The target was a bacterial RNA-binding S4 domain-containing protein.

Target sequence: MRLDQFLQKTGIVKRRSLAKEICDRGQVEIGGRSAKAAHEVSPKDILKVKFHDRRCTYTVLGIPQGNVKKEDRVKYAQLTSEERFHEE

Starting nanobody (the binder, numbered sequentially along its chain): QVQLQESGGGLVQAGGSLRLSCAASGSNYSILMMGWYRQAPGKEREQVAGILSSGKTNYADSVKGRFTISRDNDTVYLQMNSLKPEDTAVYYCAAVAAPISNPNSPELYWGQGTQVTVSS

Backbone model:
């Protein structure tokens, strides 16, 4: 599954187009390296996603085979840390 | 399949402590994550704490500093300190586990829940 699709299906990013944009800007890292939107996600990957106000780290537990219900998102990605960068 | 058995719930006064336990049983599965969720009446089920097979932990903001998740083999514990009335809920153990024969296809398992009631 493409990284941008994974981010959207798991609800890490709300829209597929935004997921592609943040990947293309280098805001998503896998294994300490920026990953492009077309990157194939694998189980055990550690995703670091930089948002405007925070960086979130997710561990990939599995790859969805179709649409993902909100209650099932935990099957595929687990938030493991959150670091906020405020202007303060 | 994986089966989860919770224990340790009950009634406690505000400021008190409880320790929940959850034993996972089953064969031919690899447990990737275990955690605790809670559901209060009229609210959605929310994650309280999780622990990955790597030992990495995470907590909801509402319980950070008060609750500690730990694991010993396939038993997970939740130490709940400084309990508040708003912690009153049914607490569910959850596990994400993949079949050894198909490690890319995780499945989600739930316990039956244990009631935690915090009185003022």
């Amino acid at each position: 599954m493409r990284l941008d699709q994974f981010l959207q299906k798991t609800g890490i990013v709300k829209r597929r187009s935004l997921a592609k944009e943040i990947c293309d800007r280098g805001q998503v890292e896998i294994g300490g390296r920026s990953a492009k939107a077309a990157h194939e996600v694998s189980p055990k990957d550690i995703l670091k996603v930089k948002f405007h106000d925070r960086r979130c780290t997710y561990t990939v537990l599995g790859i969805p085979q179709g649409n993902v219900k909100k209650e099932d998102r935990v099957k595929y990605a687990q938030l493991t840390s959150e670091e906020r960068f405020h202007e303060e | 399949q994986v089966q989860l058995q919770e224990s340790g719930g009950g009634l406690v006064q505000a400021g008190g402590s409880l320790r929940l336990s959850c034993a996972a049983s089953g064969s031919n599965y690899s447990i990737l994550m275990m955690g605790w969720y809670r559901q209060a009446p009229g609210k959605e089920r929310e994650q309280v704490a999780g622990i990955l097979s790597s030992g990495k932990t995470n907590y909801a903001d509402s319980v950070k500093g008060r609750f500690t998740i730990s694991r010993d083999n396939d038993t997970v514990y939740l130490q709940m300190n400084s309990l508040k009335p708003e912690d009153t809920a049914v607490y569910y153990c959850a596990a994400v586990a993949a079949p050894i024969s198909n490690p890319n296809s995780p499945e989600l398992y739930w316990g039956q829940g244990t009631q935690v009631t915090v009185s003022s």

Every structure and every effect on binding described here came from computation, and none was measured.

Trial 1 made the edit L108F in the binder's CDR3, where the leucine lay against V74 and K75 in a helical part of the target. Predicted affinity fell sharply from that of the starting design, which remained the running best. The variant had no reliable binding pose. Phenylalanine is also hydrophobic, so the likely problem was the size and flat shape of its ring.

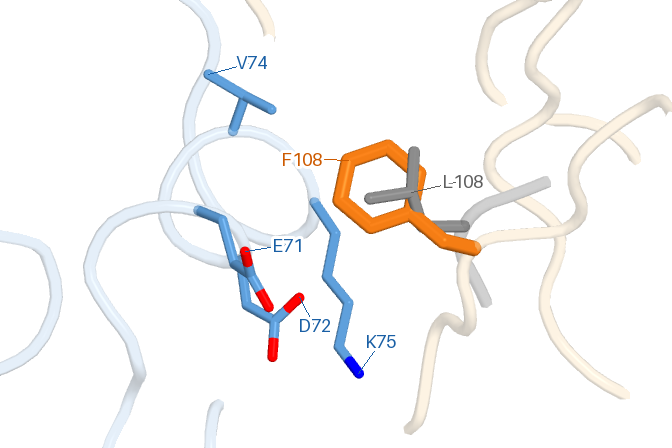
L108F near target E71, D72, V74 and K75, with the old side chain in gray, the new one in orange and target residues in blue. Here and below, any dashes link polar atoms that lie close in one sampled model; the discussion ignores those that don't recur across predictions.

Trial 2 combined L32M, N58S and L108K. In CDR1, L32 touched target L61; in CDR2, N58 hydrogen-bonded to target Q78 and touched T80; and L108 rested on target V74 and K75. The result was a large fall in predicted affinity, with no dependable pose. A lysine beside target K75 may have been repelled, but the other edits could also have been responsible.

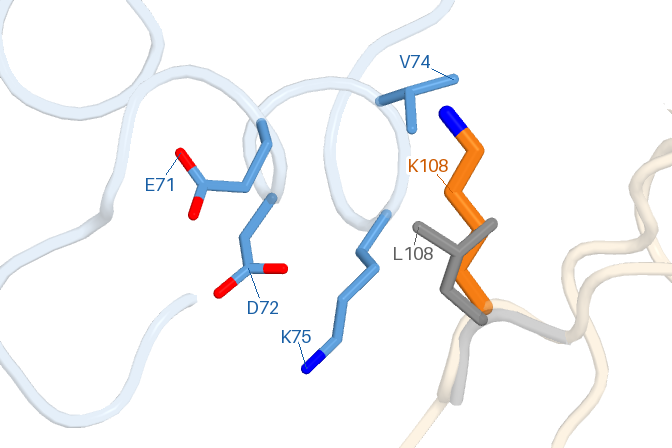
L108K overlaid on the earlier design's pose, with target E71, D72, V74 and K75.

Trial 3 changed one CDR1 residue, M33L, whose methionine packed against target Q78. Predicted affinity rose, and this variant became the running best. The leucine kept the Q78 contact and also reached target L61. Its branched end probably fitted between the two better than the unbranched methionine, extending the hydrophobic packing around L61.

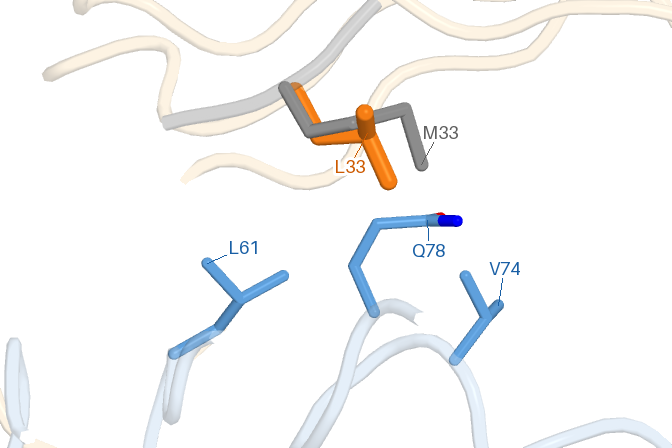
M33L with target L61, V74 and Q78.

Trial 4 introduced Y29L, K56T and E107D. Y29 in CDR1 had no lasting target contact, K56 in CDR2 lay on target T80, and E107 in CDR3 only grazed target K75. Predicted affinity was essentially unchanged, so the edits were not kept. L29 stayed clear of the target, T56 held the T80 contact, and D107 formed a salt bridge with K75. Binder N104 gained packing on target P43 and a backbone-to-backbone hydrogen bond with I63, while binder N58 lost its hydrogen bond to Q78. The gains and the loss may have offset each other.

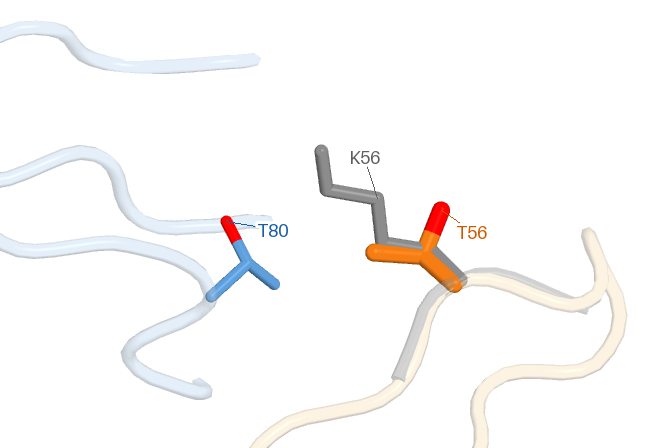
K56T beside target T80.

In trial 5, L108G removed the binder side chain that covered target V74 and K75. Predicted affinity dropped steeply, and no pose could be assigned with confidence. Glycine offers no side-chain packing and loosens the backbone. Together with L108F, this suggested that the site needed a hydrophobic group of about leucine's size.

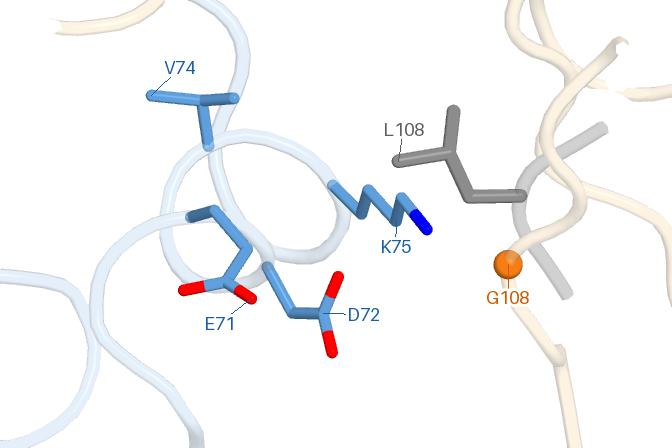
L108G with target E71, D72, V74 and K75.

Trial 6 tested L33F, replacing the leucine that touched target L61 and Q78. This caused a large fall in predicted affinity and left the pose uncertain. The space that had accepted methionine and leucine was probably too tight for a rigid aromatic ring.

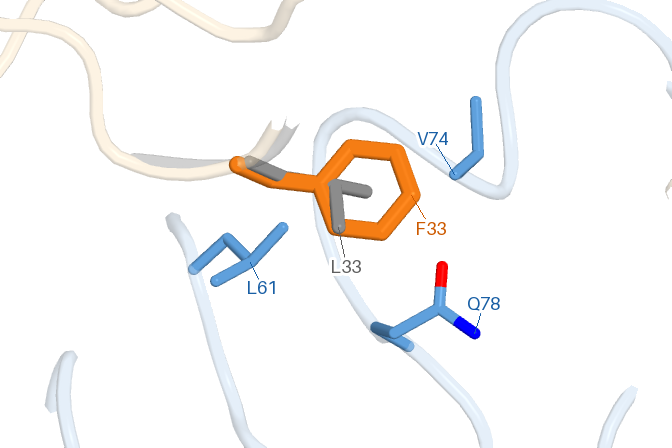
L33F overlaid on the earlier design's pose, with target L61, V74 and Q78.

Trial 7 brought together L32N, L33E and E107Y. Both leucines packed on target L61, L33 also met Q78, and E107 brushed K75. Predicted affinity fell far below that of the running best, and the model found no convincing pose. Polar and charged groups would be costly to bury against L61, although the loss of the acid at 107 may also have counted.

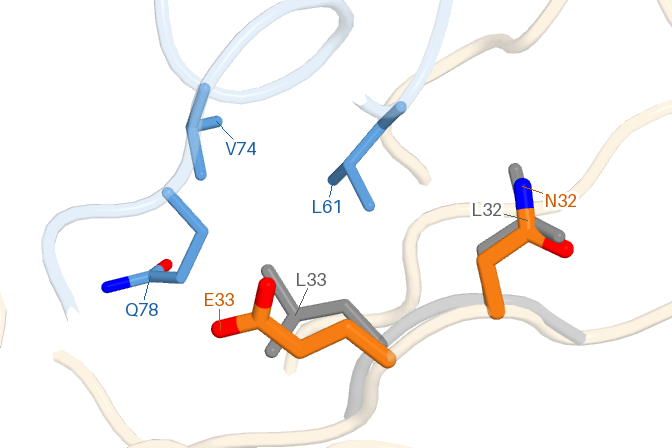
L33E and L32N overlaid on the earlier design's pose, with target L61, V74 and Q78.

Trial 8 edited CDR2 with L52R, T57I and N58L. L52 sat on target strand residues T59 and Q78, T57 lightly touched T80, and N58 hydrogen-bonded to Q78. A steep fall in predicted affinity followed, without a trustworthy pose. Arginine put a long, charged side chain at a packing position, and leucine could not make the asparagine's hydrogen bond. Either might have hurt, but no edit was tested alone.

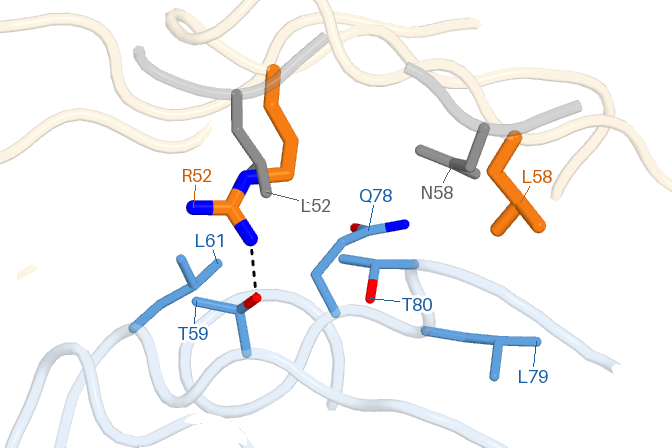
L52R and N58L with target T59, L61, Q78, L79 and T80.

Trial 9 made the edit L33I, exchanging the leucine against target L61 and Q78 for its isomer. Predicted affinity fell heavily, and the variant had no reliable pose. The two residues have the same volume and similar hydrophobicity, which pointed to shape. Isoleucine branches next to the backbone, unlike leucine or methionine, and may have crowded its neighbours there.

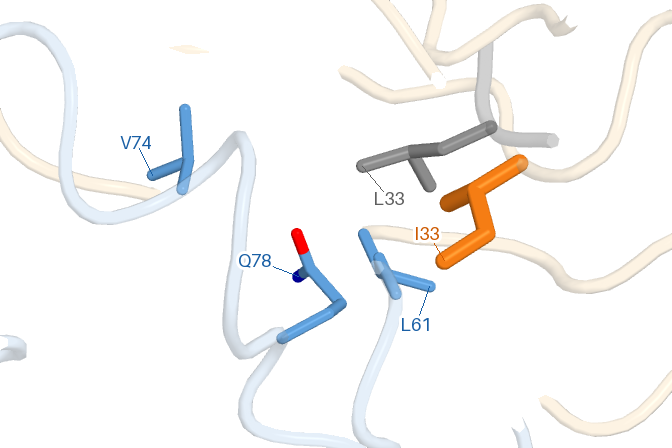
L33I with target L61, V74 and Q78.

Trial 10 tried E107S, at the CDR3 glutamate that only just reached target K75. Predicted affinity fell, though less than in the earlier losses. Serine made a similarly faint contact, so the contacts did not explain the difference. A negative charge near K75 may have helped even without a steady salt bridge.

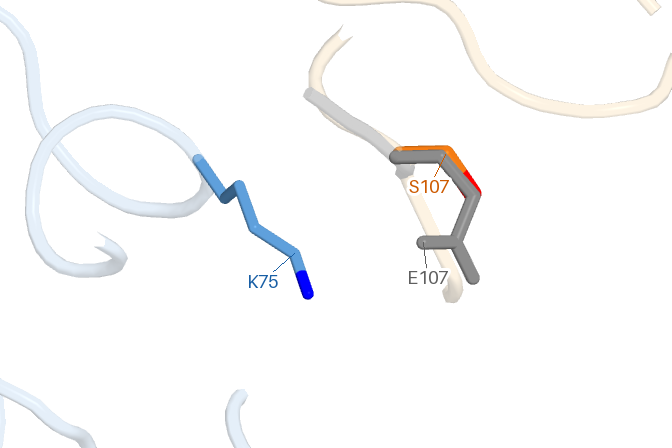
E107S beside target K75.

Trial 11 combined L32V, V96W and P106Y. L32 touched target L61, while in CDR3, V96 packed on L61 and K75, and P106 on G62, K75 and Y76. The variant showed a large drop in predicted affinity and no settled pose. Two bulky aromatics in place of compact residues probably overfilled the interface, though the shorter side chain at 32 could have contributed.

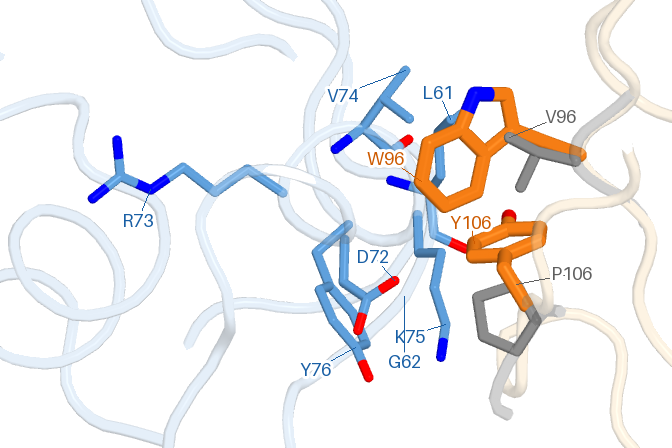
P106Y and V96W overlaid on the earlier design's pose, with target L61, G62, D72, R73, V74, K75 and Y76.

Trial 12 joined Y29L and K56T with I100R in CDR3. Of the old residues, only K56 had a steady contact, with target T80. Predicted affinity rose, and all three edits entered the running best. T56 still lay on T80, and neither L29 nor R100 engaged the target. Binder N104 gained packing on P43 and the backbone hydrogen bond with I63, while binder P106 lost contact with Y76. A shift in CDR3 may have helped, but the same N104 contacts had appeared in trial 4 with no net gain, so they were not a full explanation.

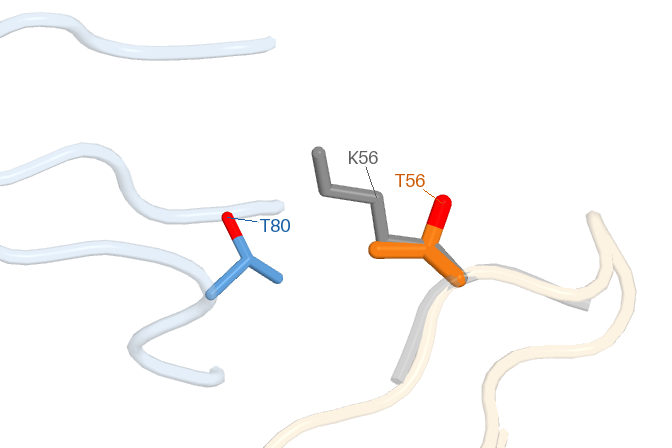
K56T with target T80.

Trial 13 applied L32M, L33I and L108F to the leucines that packed on target L61 (L32 and L33), Q78 (L33), and V74 and K75 (L108). Predicted affinity went down sharply, and no pose was dependable. L33I and L108F had each caused a large loss alone, which probably accounted for the result and left the effect of L32M unknown.

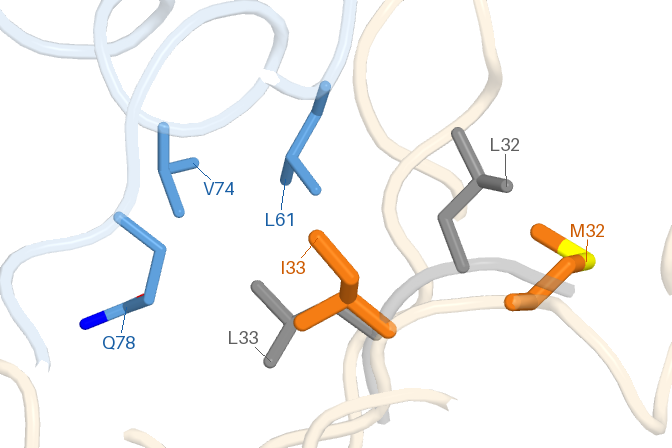
L33I and L32M overlaid on the earlier design's pose, with target L61, V74 and Q78.

Trial 14 introduced S54D in CDR2 with P99R and E107D in CDR3. S54 and P99 had no persistent target contacts, and in the running best E107 formed a salt bridge with target K75. Predicted affinity went up, making this variant the running best. D54 and R99 made no steady contacts either, and D107 only grazed K75, so direct contacts did not account for the rise. Altered loop flexibility or longer-range charge effects were possible causes, and no single edit could be credited.

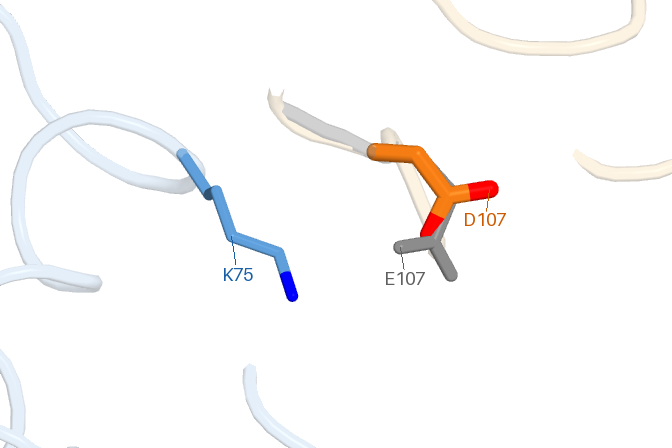
E107D beside target K75.

Trial 15 made the CDR3 edits V96A, P106G and D107F. V96 rested on target L61 and K75, P106 on G62 and K75, and D107 was in marginal contact with K75. There was a large fall in predicted affinity, and the pose became unreliable. The edits trimmed two packing side chains, removed proline's rigidity and took away a negative charge, and any of these could have weakened the fit around K75.

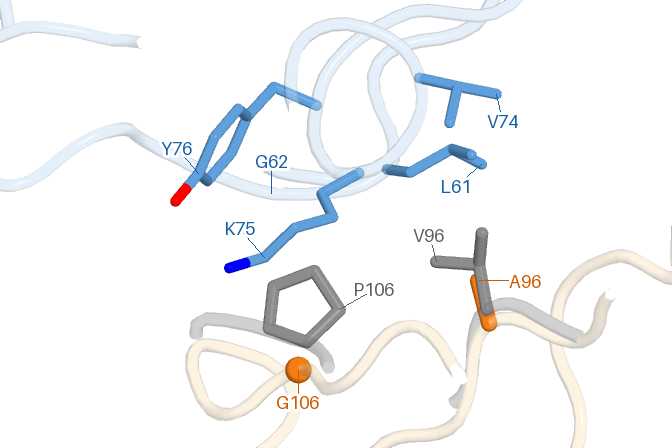
P106G and V96A overlaid on the earlier design's pose, with target L61, G62, V74, K75 and Y76.

Trial 16 restored two starting residues with L29Y and L33M, and added T56S. L29 had no stable target contact, L33 packed on target L61 and Q78, and T56 on T80. Predicted affinity fell a long way. Y29 made no steady contact and S56 still touched T80, but M33 reached only Q78, and binder N104 lost its packing on I63. Binder L52 gained contact with T80, and N58 gained hydrogen bonds to Q78 and the backbone of L79, evidently without compensating. Losing the L61 contact at position 33 was a plausible cause, in line with trial 3, though the other edits may have shared in it.

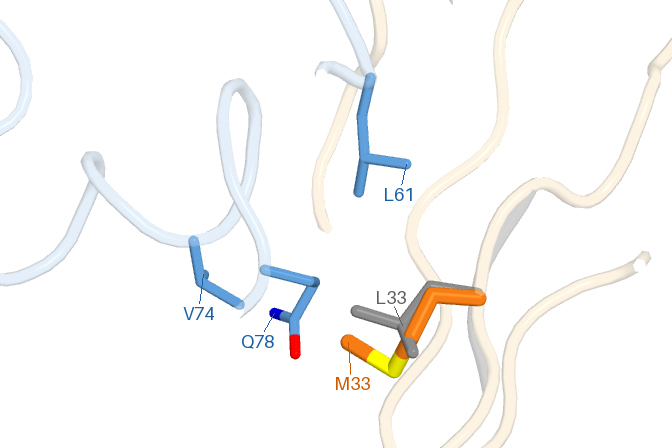
L33M with target L61, V74 and Q78.

Trial 17 combined L32I, P103V and L108P. L32 packed on target L61, P103 in CDR3 skimmed P43 and L61, and L108 lay on V74 and K75. Predicted affinity declined steeply, with no credible pose. Proline at 108 would shorten the side chain and constrain the backbone at a position already sensitive to change, although the other two edits could not be ruled out.

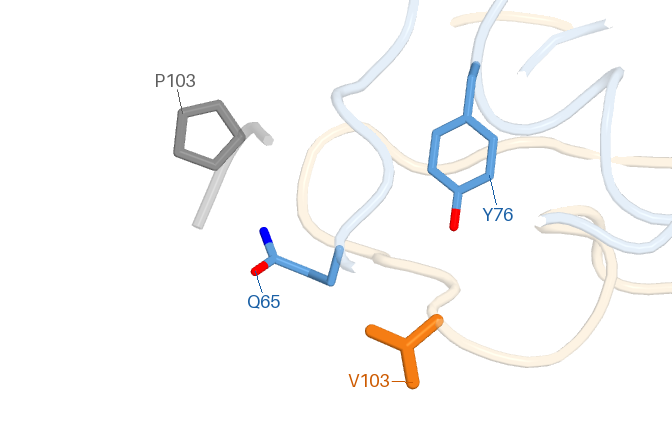
P103V overlaid on the earlier design's pose, with target Q65 and Y76.

The best design overall was the one from trial 14, carrying Y29L, M33L, S54D, K56T, P99R, I100R and E107D. Its predicted affinity was far above that of the starting design, and its interface was modelled with confidence.

Final sequence: QVQLQESGGGLVQAGGSLRLSCAASGSNLSILLMGWYRQAPGKEREQVAGILSDGTTNYADSVKGRFTISRDNDTVYLQMNSLKPEDTAVYYCAAVAARRSNPNSPDLYWGQGTQVTVSS

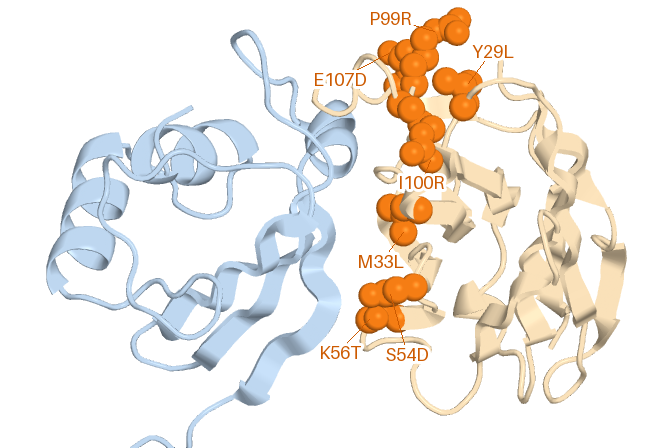
The whole final complex, with the target in pale blue, the binder in pale orange and the side chains that differ from the start as orange spheres.

The predictions favored a binder that covered target L61, V74 and K75 with compact, nonpolar side chains. Binder L32, L33 and V96 gathered around L61, while V96, P106 and L108 packed on K75, with P106 also touching G62 and L108 touching V74. The clearest preferences were for leucine at 33, where it bridged L61 and Q78 and outperformed methionine, isoleucine and phenylalanine, and for leucine at 108, where it outperformed phenylalanine and glycine. Keeping L32, V96 and P106 was also favored, though these were changed only in combinations.

Around this core, binder L52 packed on target T59 and Q78, T56 lay on T80, and N104 touched P43 and I63 and made a backbone hydrogen bond with I63. The framework supplied a hydrogen bond from Q47 to target Q78 and a salt bridge from E44 to target K70, neither of which was tested by an edit. An acidic residue at 107, near K75, appeared preferable to a neutral one.

The predictions argued against aromatic bulk at 33 or 108, branching next to the backbone at 33, and removing the side chain at 108. Less directly, they also disfavored polar or charged groups at the hydrophobic packing positions. New charges were accepted at 54, 99 and 100, which made no steady contact with the target.